The binder, an antibody Fv, covers a patch of β-strands and neighbouring loops on a bacterial DUF2442 domain-containing protein. The strands display aromatic and aliphatic side chains among charged ones, and the loops add several acidic groups.

Target sequence: MLHLIDAKYVSDYRIWVSFDDGSDGVVNLSNLLKGPIFEPLKEFDQFKAFTVDPELETVVWSNGADLAPEFLKAHLEPNH

Starting design: VH: QVQLQESGAEVMKPGASVKISCKATGYTFTRYKMEWVKQRPGHGLEWIGEIKPKDGSTYYNEKFKGKATFTADTSSNTAYMQLSSLTSEDSAVYYCARGWNIWDYWGQGTTLTVSS VL: DIELTQSPATLSVTPGDSVSLSCRASQSVDVHLHWYQQKSHESPRLLIKYIHLSESGIPSRFSGSGSGTDFTLSINSVETEDFGMYFCQQIFSKPRTFGGGTKLEIK

Predicted structure:
Amino acid sequence: MLHLIDAKYVSDYRIWVSFDDGSDGVVNLSNLLKGPIFEPLKEFDQFKAFTVDPELETVVWSNGADLAPEFLKAHLEPNH
Amino acid sequence: QVQLQESGAEVMKPGASVKISCKATGYTFTRYKMEWVKQRPGHGLEWIGEIKPKDGSTYYNEKFKGKATFTADTSSNTAYMQLSSLTSEDSAVYYCARGWNIWDYWGQGTTLTVSS
Amino acid sequence: DIELTQSPATLSVTPGDSVSLSCRASQSVDVHLHWYQQKSHESPRLLIKYIHLSESGIPSRFSGSGSGTDFTLSINSVETEDFGMYFCQQIFSKPRTFGGGTKLEIK
């Protein structure tokens, strides 16, 4: 099972993530913040306020939104 | 604790070949790429290329194609770089480094001196 | 190849000074710009990743900024352990390239 080790805000709606399989990268969430629970996160101050939940080992926001490690990894920006 | 231990310093004659090792401990060797870097005195750092130990696939900086050859032995958790047809331009410190996009752990460096 | 040009080549300072080190890319590297410190006879040490993200255990006096082609490493109130070489690196494209370095030395 894939676990998220760390996540940090980079710029715009992009975050850096690292996983317990050694991979890391940038995810662009600008087109992925869909639905009522994600709509408030389009405001940058709220978007930036995510944390890595130590029990769930996922990205979470205080309003209850979260993103699974497998989802984040599937949407990593490609390396050149 | 993650550690990359490189083989000891080498003194070689022009035209010879050398094989530098990088033994990995403290992590799952097959989960990370191994990067190789050259540093000459008074020069910056030059990326030589990389290997994925999981499947042995390699990518070489065009500048080092024909000069460097990477291998990895997953039974001993050791990456290798062979440098062929040595010249004085190959005198440098050579590093291995672990990582995908960020290179968080580096070997101690292997000093190679090529002289007649 | 993406060329990274660091300036100045040498920066002579007294402990307690605040400094800025420049790294300029020959074309955009987007956010894929990292900073390393290398002290004499040591391996490079990752300081800052993705322009401004501090690596774990790095003192808060180190910070990064910039975008696209123009990047800065700032050290607020230099301490004696900070003297050494500083390199920027891009991983936007292959080959991966490094800047020529800035030497931070005691005045």
């Amino acid at each position: 099972m894939l676990h998220l080790i760390d996540a940090k805000y980079v710029s715009d709606y992009r975050i850096w993530v690292s996983f317990d399989d050694g991979s890391d990268g940038v995810v662009n969430l600008s087109n992925l913040l869909k639905g009522p629970i994600f709509e408030p996160l389009k405001e940058f101050d709220q978007f930036k306020a995510f944390t890595v939940d130590p029990e769930l080992e996922t990205v979470v926001w205080s309003n209850g939104a979260d993103l699974a490690p497998e989802f984040l990894k599937a949407h990593l920006e490609p390396n050149h | 604790q993650v550690q990359l231990q490189e083989s000891g310093a080498e003194v070689m004659k022009p035209g010879a070949s050398v094989k530098i090792s990088c033994k990995a401990t403290g992590y799952t060797f097959t989960r990370y790429k191994m990067e190789w870097v050259k540093q000459r005195p008074g020069h910056g750092l030059e990326w030589i290329g990389e290997i994925k130990p999981k499947d042995g696939s390699t990518y070489y900086n065009e500048k080092f194609k024909g000069k460097a050859t990477f291998t990895a032995d997953t039974s001993s958790n050791t990456a290798y770089m062979q440098l062929s047809s040595l010249t004085s331009e190959d005198s440098a410190v050579y590093y291995c480094a672990r990582g995908w996009n960020i290179w968080d752990y580096w070997g101690q460096g292997t000093t190679l001196t090529v002289s007649s | 190849d993406i060329e990274l040009t660091q300036s100045p080549a040498t920066l002579s300072v007294t402990p307690g000074d605040s400094v800025s080190l420049s790294c300029r890319a020959s074309q955009s590297v987007d956010v894929h710009l990292h900073w390393y410190q290398q002290k004499s006879h040591e391996s490079p040490r990752l300081l800052i990743k993705y322009i401004h993200l501090s690596e774990s255990g790095i003192p808060s006096r180190f910070s990064g900024s910039g975008s696209g082609t123009d990047f800065t490493l700032s050290i607020n109130s230099v301490e004696t352990e900070d003297f050494g070489m500083y390199f920027c690196q891009q991983i936007f494209s292959k080959p991966r390239t490094f800047g020529g370095g800035t030497k931070l030395e005691i005045k």

Every structure here is a prediction, and every binding outcome is computed from those structures rather than measured. Numbering runs sequentially along each chain. Binder residues are marked VH or VL, and all others belong to the target.

## Round 1

With proline in place of VH Arg31 and phenylalanine in place of VL Leu53, the variant is predicted to bind far worse than the starting design. Originally, VH Arg31 hydrogen-bonds to the Asp20 backbone and rests on Asp21, while VL Leu53 lies against Lys8 and Trp16. The variant cannot be placed reliably on the target, so its contacts offer no explanation.

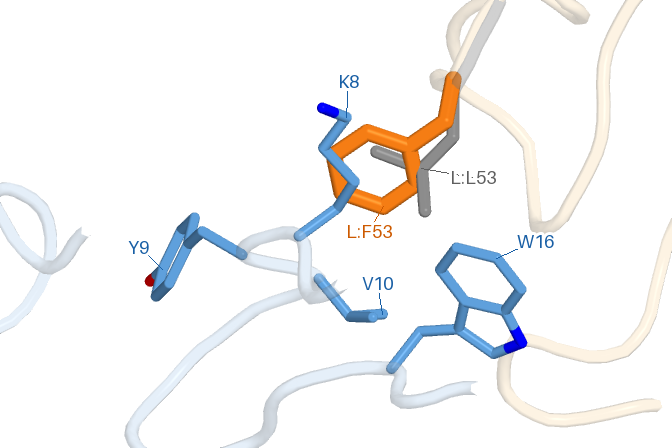
Phenylalanine in place of VL Leu53, laid onto the earlier pose near Lys8, Val10 and Trp16, with the old side chain gray, the new one orange and target residues blue. Only one of the repeated predictions is pictured each time, with dashes for its possible hydrogen bonds; the description keeps to bonds found in a majority of the models.

## Round 2

With asparagine in place of VH Arg31 and tyrosine in place of VL His32, predicted binding strengthens, and this becomes the best design so far. VH Asn31 stays against Asp21 but gives up the bond to Asp20, and VH Trp100 loses Gly22. Where the histidine only grazes Val26, VL Tyr32 packs against it and hydrogen-bonds to Glu77. The tyrosine's longer reach may outweigh the losses, although neither replacement is tested alone.

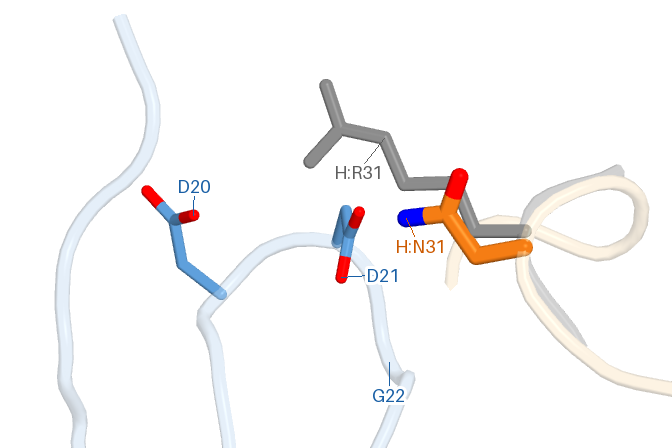
Asparagine in place of VH Arg31, beside Asp20, Asp21 and Gly22.

## Round 3

Given serine in place of VH Asn101, valine in place of VL His52 and tyrosine in place of VL Phe92, the binder is expected to hold less tightly than the best design so far. VH Ser101 keeps just one of the asparagine's two hydrogen bonds with Asp24, and VL Tyr50 loses its own. VL Val52 cannot repeat the histidine's bond to the Val10 backbone, and VL Tyr92 lacks the phenylalanine's backbone bond to His80. These losses plausibly outweigh a new bond from VH Asn31 to the Asp21 backbone.

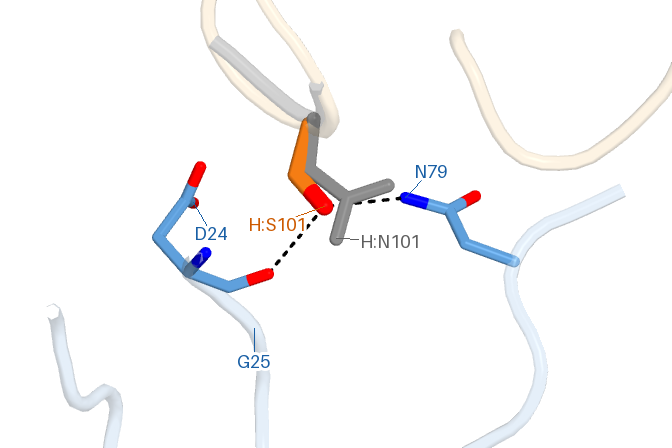
Serine in place of VH Asn101, near Asp24, Gly25 and Asn79.

## Round 4

Glutamate in place of VH Tyr32, tyrosine in place of VL Asp30 and histidine in place of VL Ser93 sharply reduce predicted binding. The old residues respectively rest on Gly22, form a salt bridge with Arg14 and brush His80. No dependable model of the new complex emerges. Removing the charge that pairs with Arg14 and adding an acid near the Asp20–Asp21 loop are both possible causes.

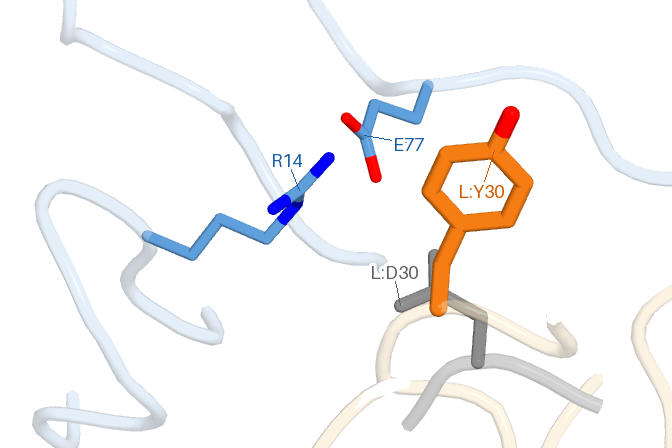
Tyrosine in place of VL Asp30, near Arg14 and Glu77.

## Round 5

For isoleucine in place of VL Asp30 and tyrosine in place of VL Phe92, computed affinity declines from the best design so far. Isoleucine removes a like-charge approach to Glu77, but it also forfeits the salt bridge and hardly reaches Arg14. VL Tyr92 again lacks the backbone bond to His80. Relieving the repulsion apparently does not repay these losses.

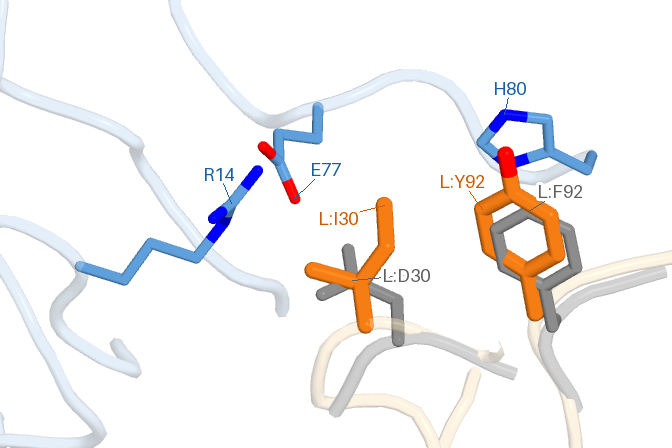
Isoleucine in place of VL Asp30 and tyrosine in place of VL Phe92, with Arg14, Glu77 and His80.

## Round 6

With glutamate in place of both VL Asp30 and VL Val31, and isoleucine in place of VL Phe92, the complex is predicted to form far less readily. Both glutamates pair with Arg14, and VL Glu31 keeps the valine's Val10 contact while adding a hydrogen bond to Ser11. VL Ile92 loses the backbone bond to His80. The contacts explain little of so large a drop, though clustering acids near Glu77 and stripping water from them may be costly.

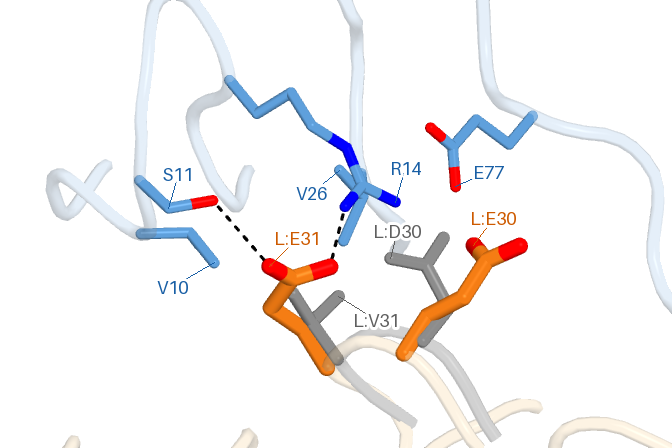
Glutamate in place of VL Val31 and VL Asp30, with Val10, Ser11, Arg14 and Glu77.

## Round 7

The variant with aspartate in place of VH Asn31, proline in place of VH Ile102 and isoleucine in place of VL Leu53 is predicted to bind far worse. VL Ile53 preserves the Lys8 and Trp16 contacts, but VH Asp31 leaves Asp21, perhaps repelled by it. VH Pro102 loses the isoleucine's light touch on Trp16 and Asp24 and seems to reshape CDR-H3. VH Trp100 gains a bond to Asp24, VH Asn101 loses one, and VH Asp104 comes close to that like charge.

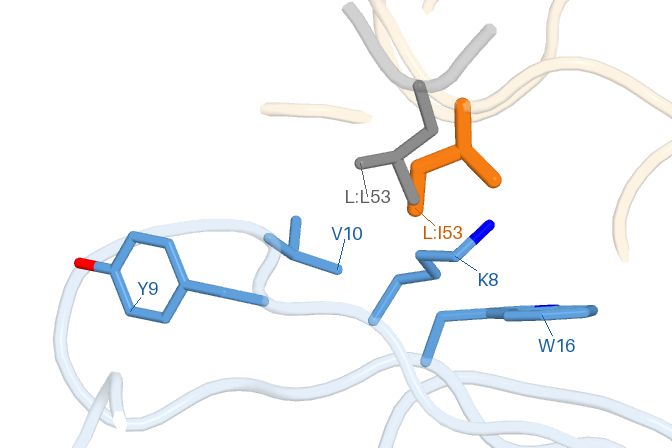
Isoleucine in place of VL Leu53, beside Lys8, Val10 and Trp16.

## Round 8

With proline in place of VH Ile102, leucine in place of VL Tyr50 and tyrosine in place of VL Phe92, modelled binding weakens greatly. VL Leu50 still meets Trp16, but it misses Val26 and has no hydroxyl for Asp24. The proline again makes no lasting contact, and VH Asn101 loses its bond to the Asp24 backbone. VL Tyr92 trades the His80 bond for packing on Asn79. The centre of the interface appears to loosen from both chains.

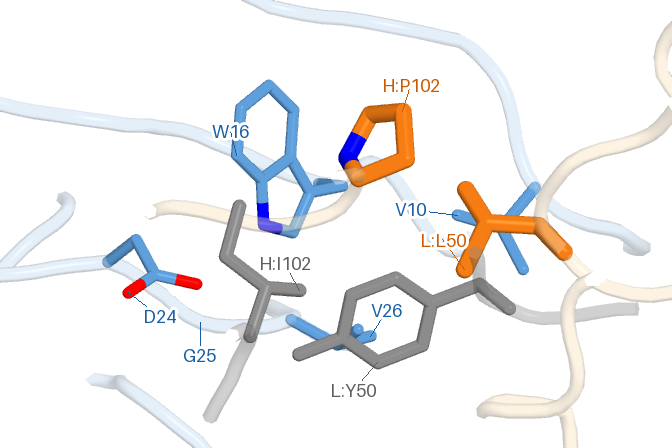
Leucine in place of VL Tyr50 and proline in place of VH Ile102, around Trp16, Asp24 and Val26.

## Round 9

Given asparagine in place of VH Trp100, valine in place of VL His52 and tyrosine in place of VL Phe92, the binder is expected to hold more tightly, and all three are carried forward. VH Asn100 exchanges the tryptophan's packing on Ser23 for a hydrogen bond to the Gly22 backbone. VL Val52 only skims Val10, but this time VL Tyr92 keeps the backbone bond to His80 and packs against it too. The same two VL replacements appear in round 3, which suggests that their value depends on the accompanying CDR-H3 residues.

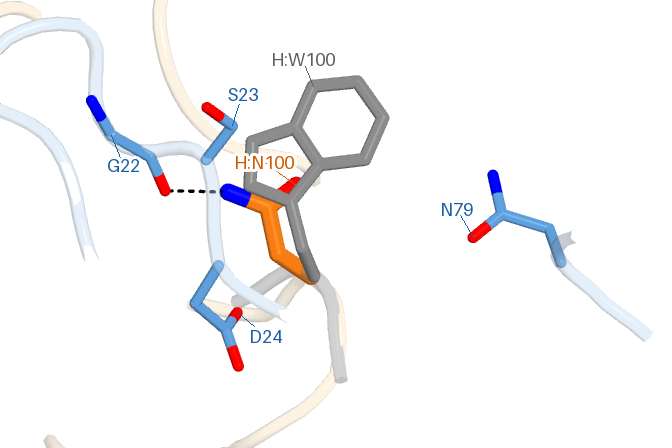
Asparagine in place of VH Trp100, near Gly22, Ser23, Asp24 and Asn79.

## Round 10

Histidine in place of VH Asn31, valine in place of VH Tyr32 and methionine in place of VL Val52 reduce predicted binding. Each stays near its predecessor's partner: Asp21, Gly22 and Val10, respectively. VH Thr28 gains contacts with Asp21, but the hydrogen bonds from VH Asn100 to Gly22 and from VL Tyr50 to Asp24 disappear. The binder may be shifting toward the loop at the centre's expense.

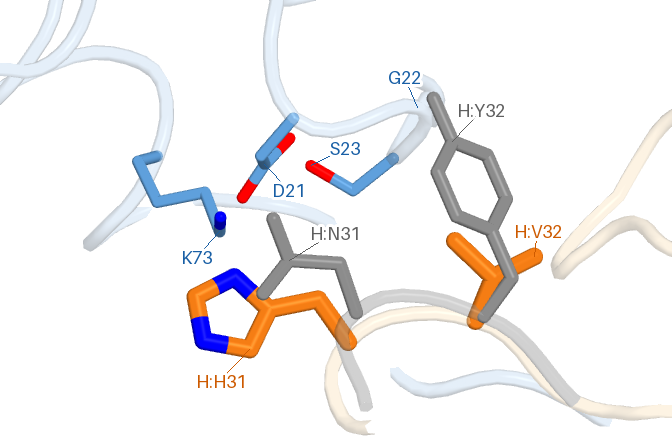
Histidine in place of VH Asn31 and valine in place of VH Tyr32, near Asp21 and Gly22, with the old binder laid onto the new pose.

## Round 11

For aspartate in place of VH Lys33, leucine in place of VL Ile51 and threonine in place of VL Pro95, computed affinity improves, and this becomes the best design so far. None of these positions holds a steady contact before or after, so the effect is presumably indirect. VH Ile102 now settles against Trp16 and Asp24, while VH Asn100 loses its bond to Gly22 and VH Asn101 loses one of its two with Asp24. Better central packing may be worth more than those bonds.

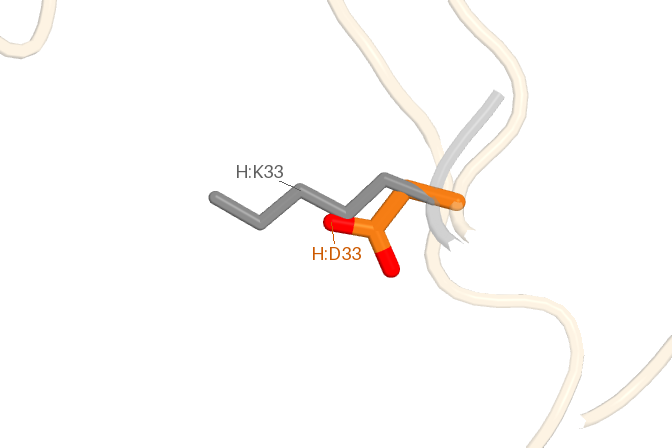
Aspartate in place of VH Lys33, with no target residue close enough to show.

## Round 12

With methionine in place of VH Tyr32, isoleucine in place of VL Asp30 and isoleucine in place of VL Val52, the complex is predicted to form far less readily. Contacts with Gly22 and Val10 survive, but VL Ile30 merely lies against Arg14, and VL Tyr92 loses its backbone bond to His80. These are the same two polar losses as in round 5, making them the likeliest causes.

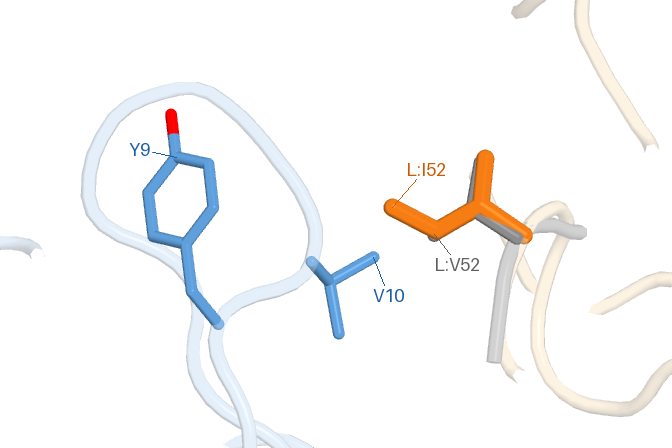
Isoleucine in place of VL Val52, beside Tyr9 and Val10.

## Round 13

The variant with phenylalanine in place of VH Asn31, methionine in place of VL Leu53 and glycine in place of VL Tyr92 is predicted to bind far worse. VH Phe31 adds Gly22 to the Asp21 contact, and VL Met53 still covers Lys8 and Trp16. The evident loss is at His80, where glycine retains neither the packing nor the backbone bond. The tyrosine ring may help hold that backbone in position.

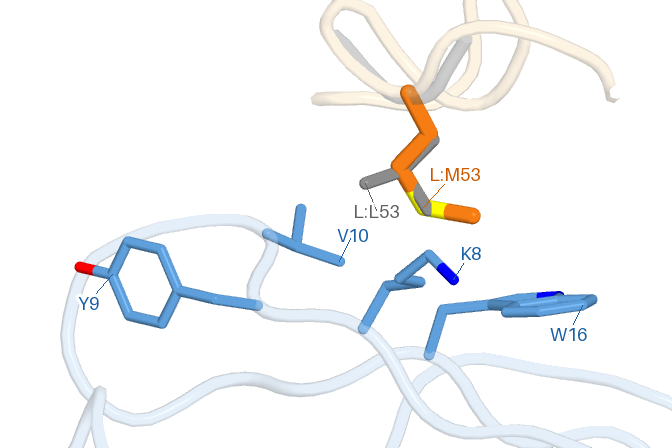
Methionine in place of VL Leu53, beside Lys8, Val10 and Trp16.

## Round 14

With glycine in place of VH Ile102 and arginine in place of VL Tyr92, modelled binding weakens greatly. VL Arg92 keeps the backbone bond to His80 and swaps ring packing for a second hydrogen bond, while VH Asn100 regains Gly22. Glycine, however, has no side chain to set against Trp16 and Asp24. The added polar contacts seem a poor substitute for the lost packing.

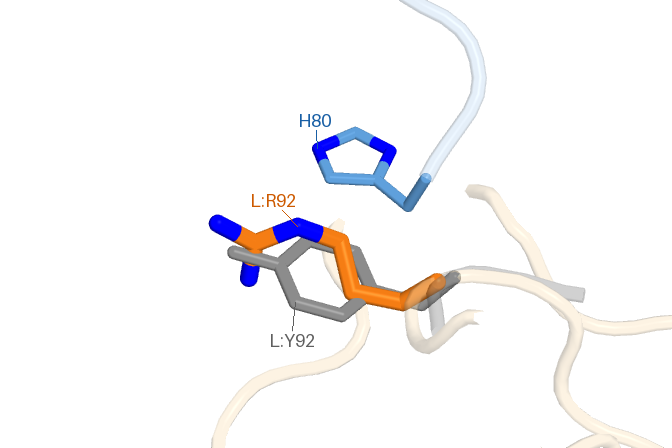
Arginine in place of VL Tyr92, next to His80.

## Round 15

Given phenylalanine in place of VL Tyr32, leucine in place of VL Tyr50 and arginine in place of VL Lys94, the binder is expected to hold far less tightly. Two hydroxyls vanish, and with them the hydrogen bonds to Glu77 and Asp24, which probably accounts for much of the drop. VL Phe32 meets Val26 instead of His80, VL Leu50 keeps only Trp16, and VL Arg94 loses the lysine's faint contact with His80.

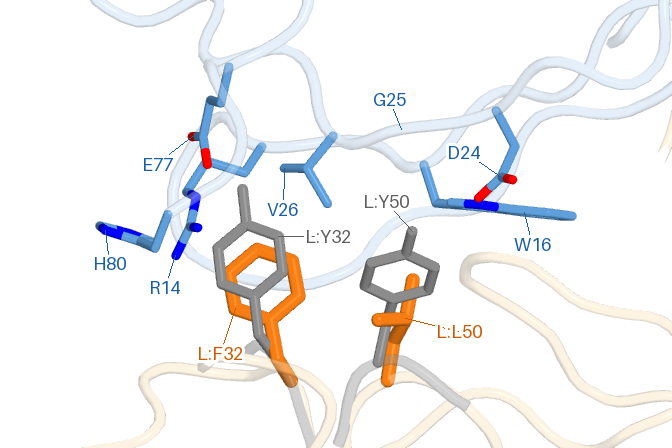
Leucine in place of VL Tyr50 and phenylalanine in place of VL Tyr32, with Trp16, Asp24, Val26, Glu77 and His80.

## Round 16

Phenylalanine in place of VH Trp103, proline in place of VL Val52 and serine in place of VL Lys94 leave predicted binding about the same, and are not kept. VH position 103 makes no steady contact either way, and VL Pro52 draws back from Val10. VL Ser94 gains a hydrogen bond to His80 as VL Tyr92 loses one. Other packing comes and goes, and the changes appear to cancel.

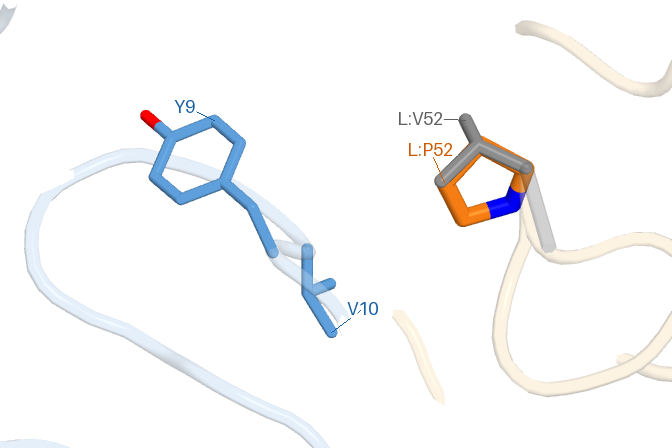
Proline in place of VL Val52, beside Tyr9 and Val10.

## The final design and the target's preferences

The best design overall comes from round 11, combining its replacements with those of rounds 2 and 9. Its interface is modelled with confidence, and it is predicted to bind far better than the starting design.

Final design: VH: QVQLQESGAEVMKPGASVKISCKATGYTFTNYDMEWVKQRPGHGLEWIGEIKPKDGSTYYNEKFKGKATFTADTSSNTAYMQLSSLTSEDSAVYYCARGNNIWDYWGQGTTLTVSS VL: DIELTQSPATLSVTPGDSVSLSCRASQSVDVYLHWYQQKSHESPRLLIKYLVLSESGIPSRFSGSGSGTDFTLSINSVETEDFGMYFCQQIYSKTRTFGGGTKLEIK

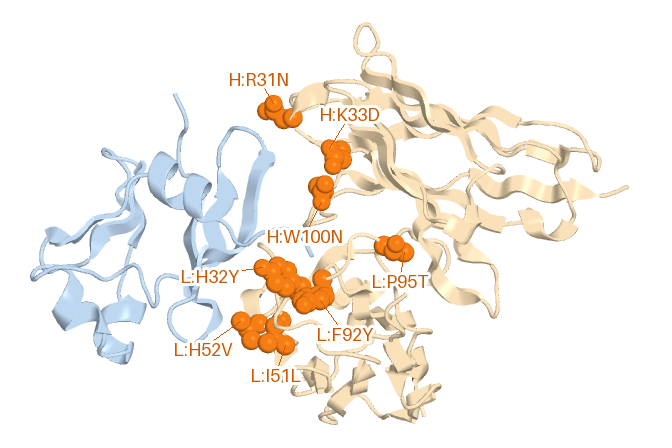
The final complex, with the target pale blue, the binder pale orange and side chains that differ from the start as orange spheres.

Because replacements always come in groups, each position's role is an inference. The predictions favor hydrophobic cover around Trp16 and Val10, supplied by VH Ile102, VL Leu53, VL Val31 and VL Val52. They favor hydrogen-bond donors for Asp24, from VL Tyr50 and VH Asn101, and for Glu77, from VL Tyr32. Tyrosine suits these VL sites because it can pack and donate at once. The preferred partners at the edges are VL Asp30 for Arg14, an aromatic ring at VL 92 for His80, and neutral VH Asn31 and VH Tyr32 along Asp21 and Gly22.

The predictions disfavor proline or glycine at VH 102, removal of the hydroxyls at VL 32 and 50, uncharged residues at VL 30, and extra acids near Asp21 or Glu77. They give little support to collecting more polar contacts at the cost of central packing.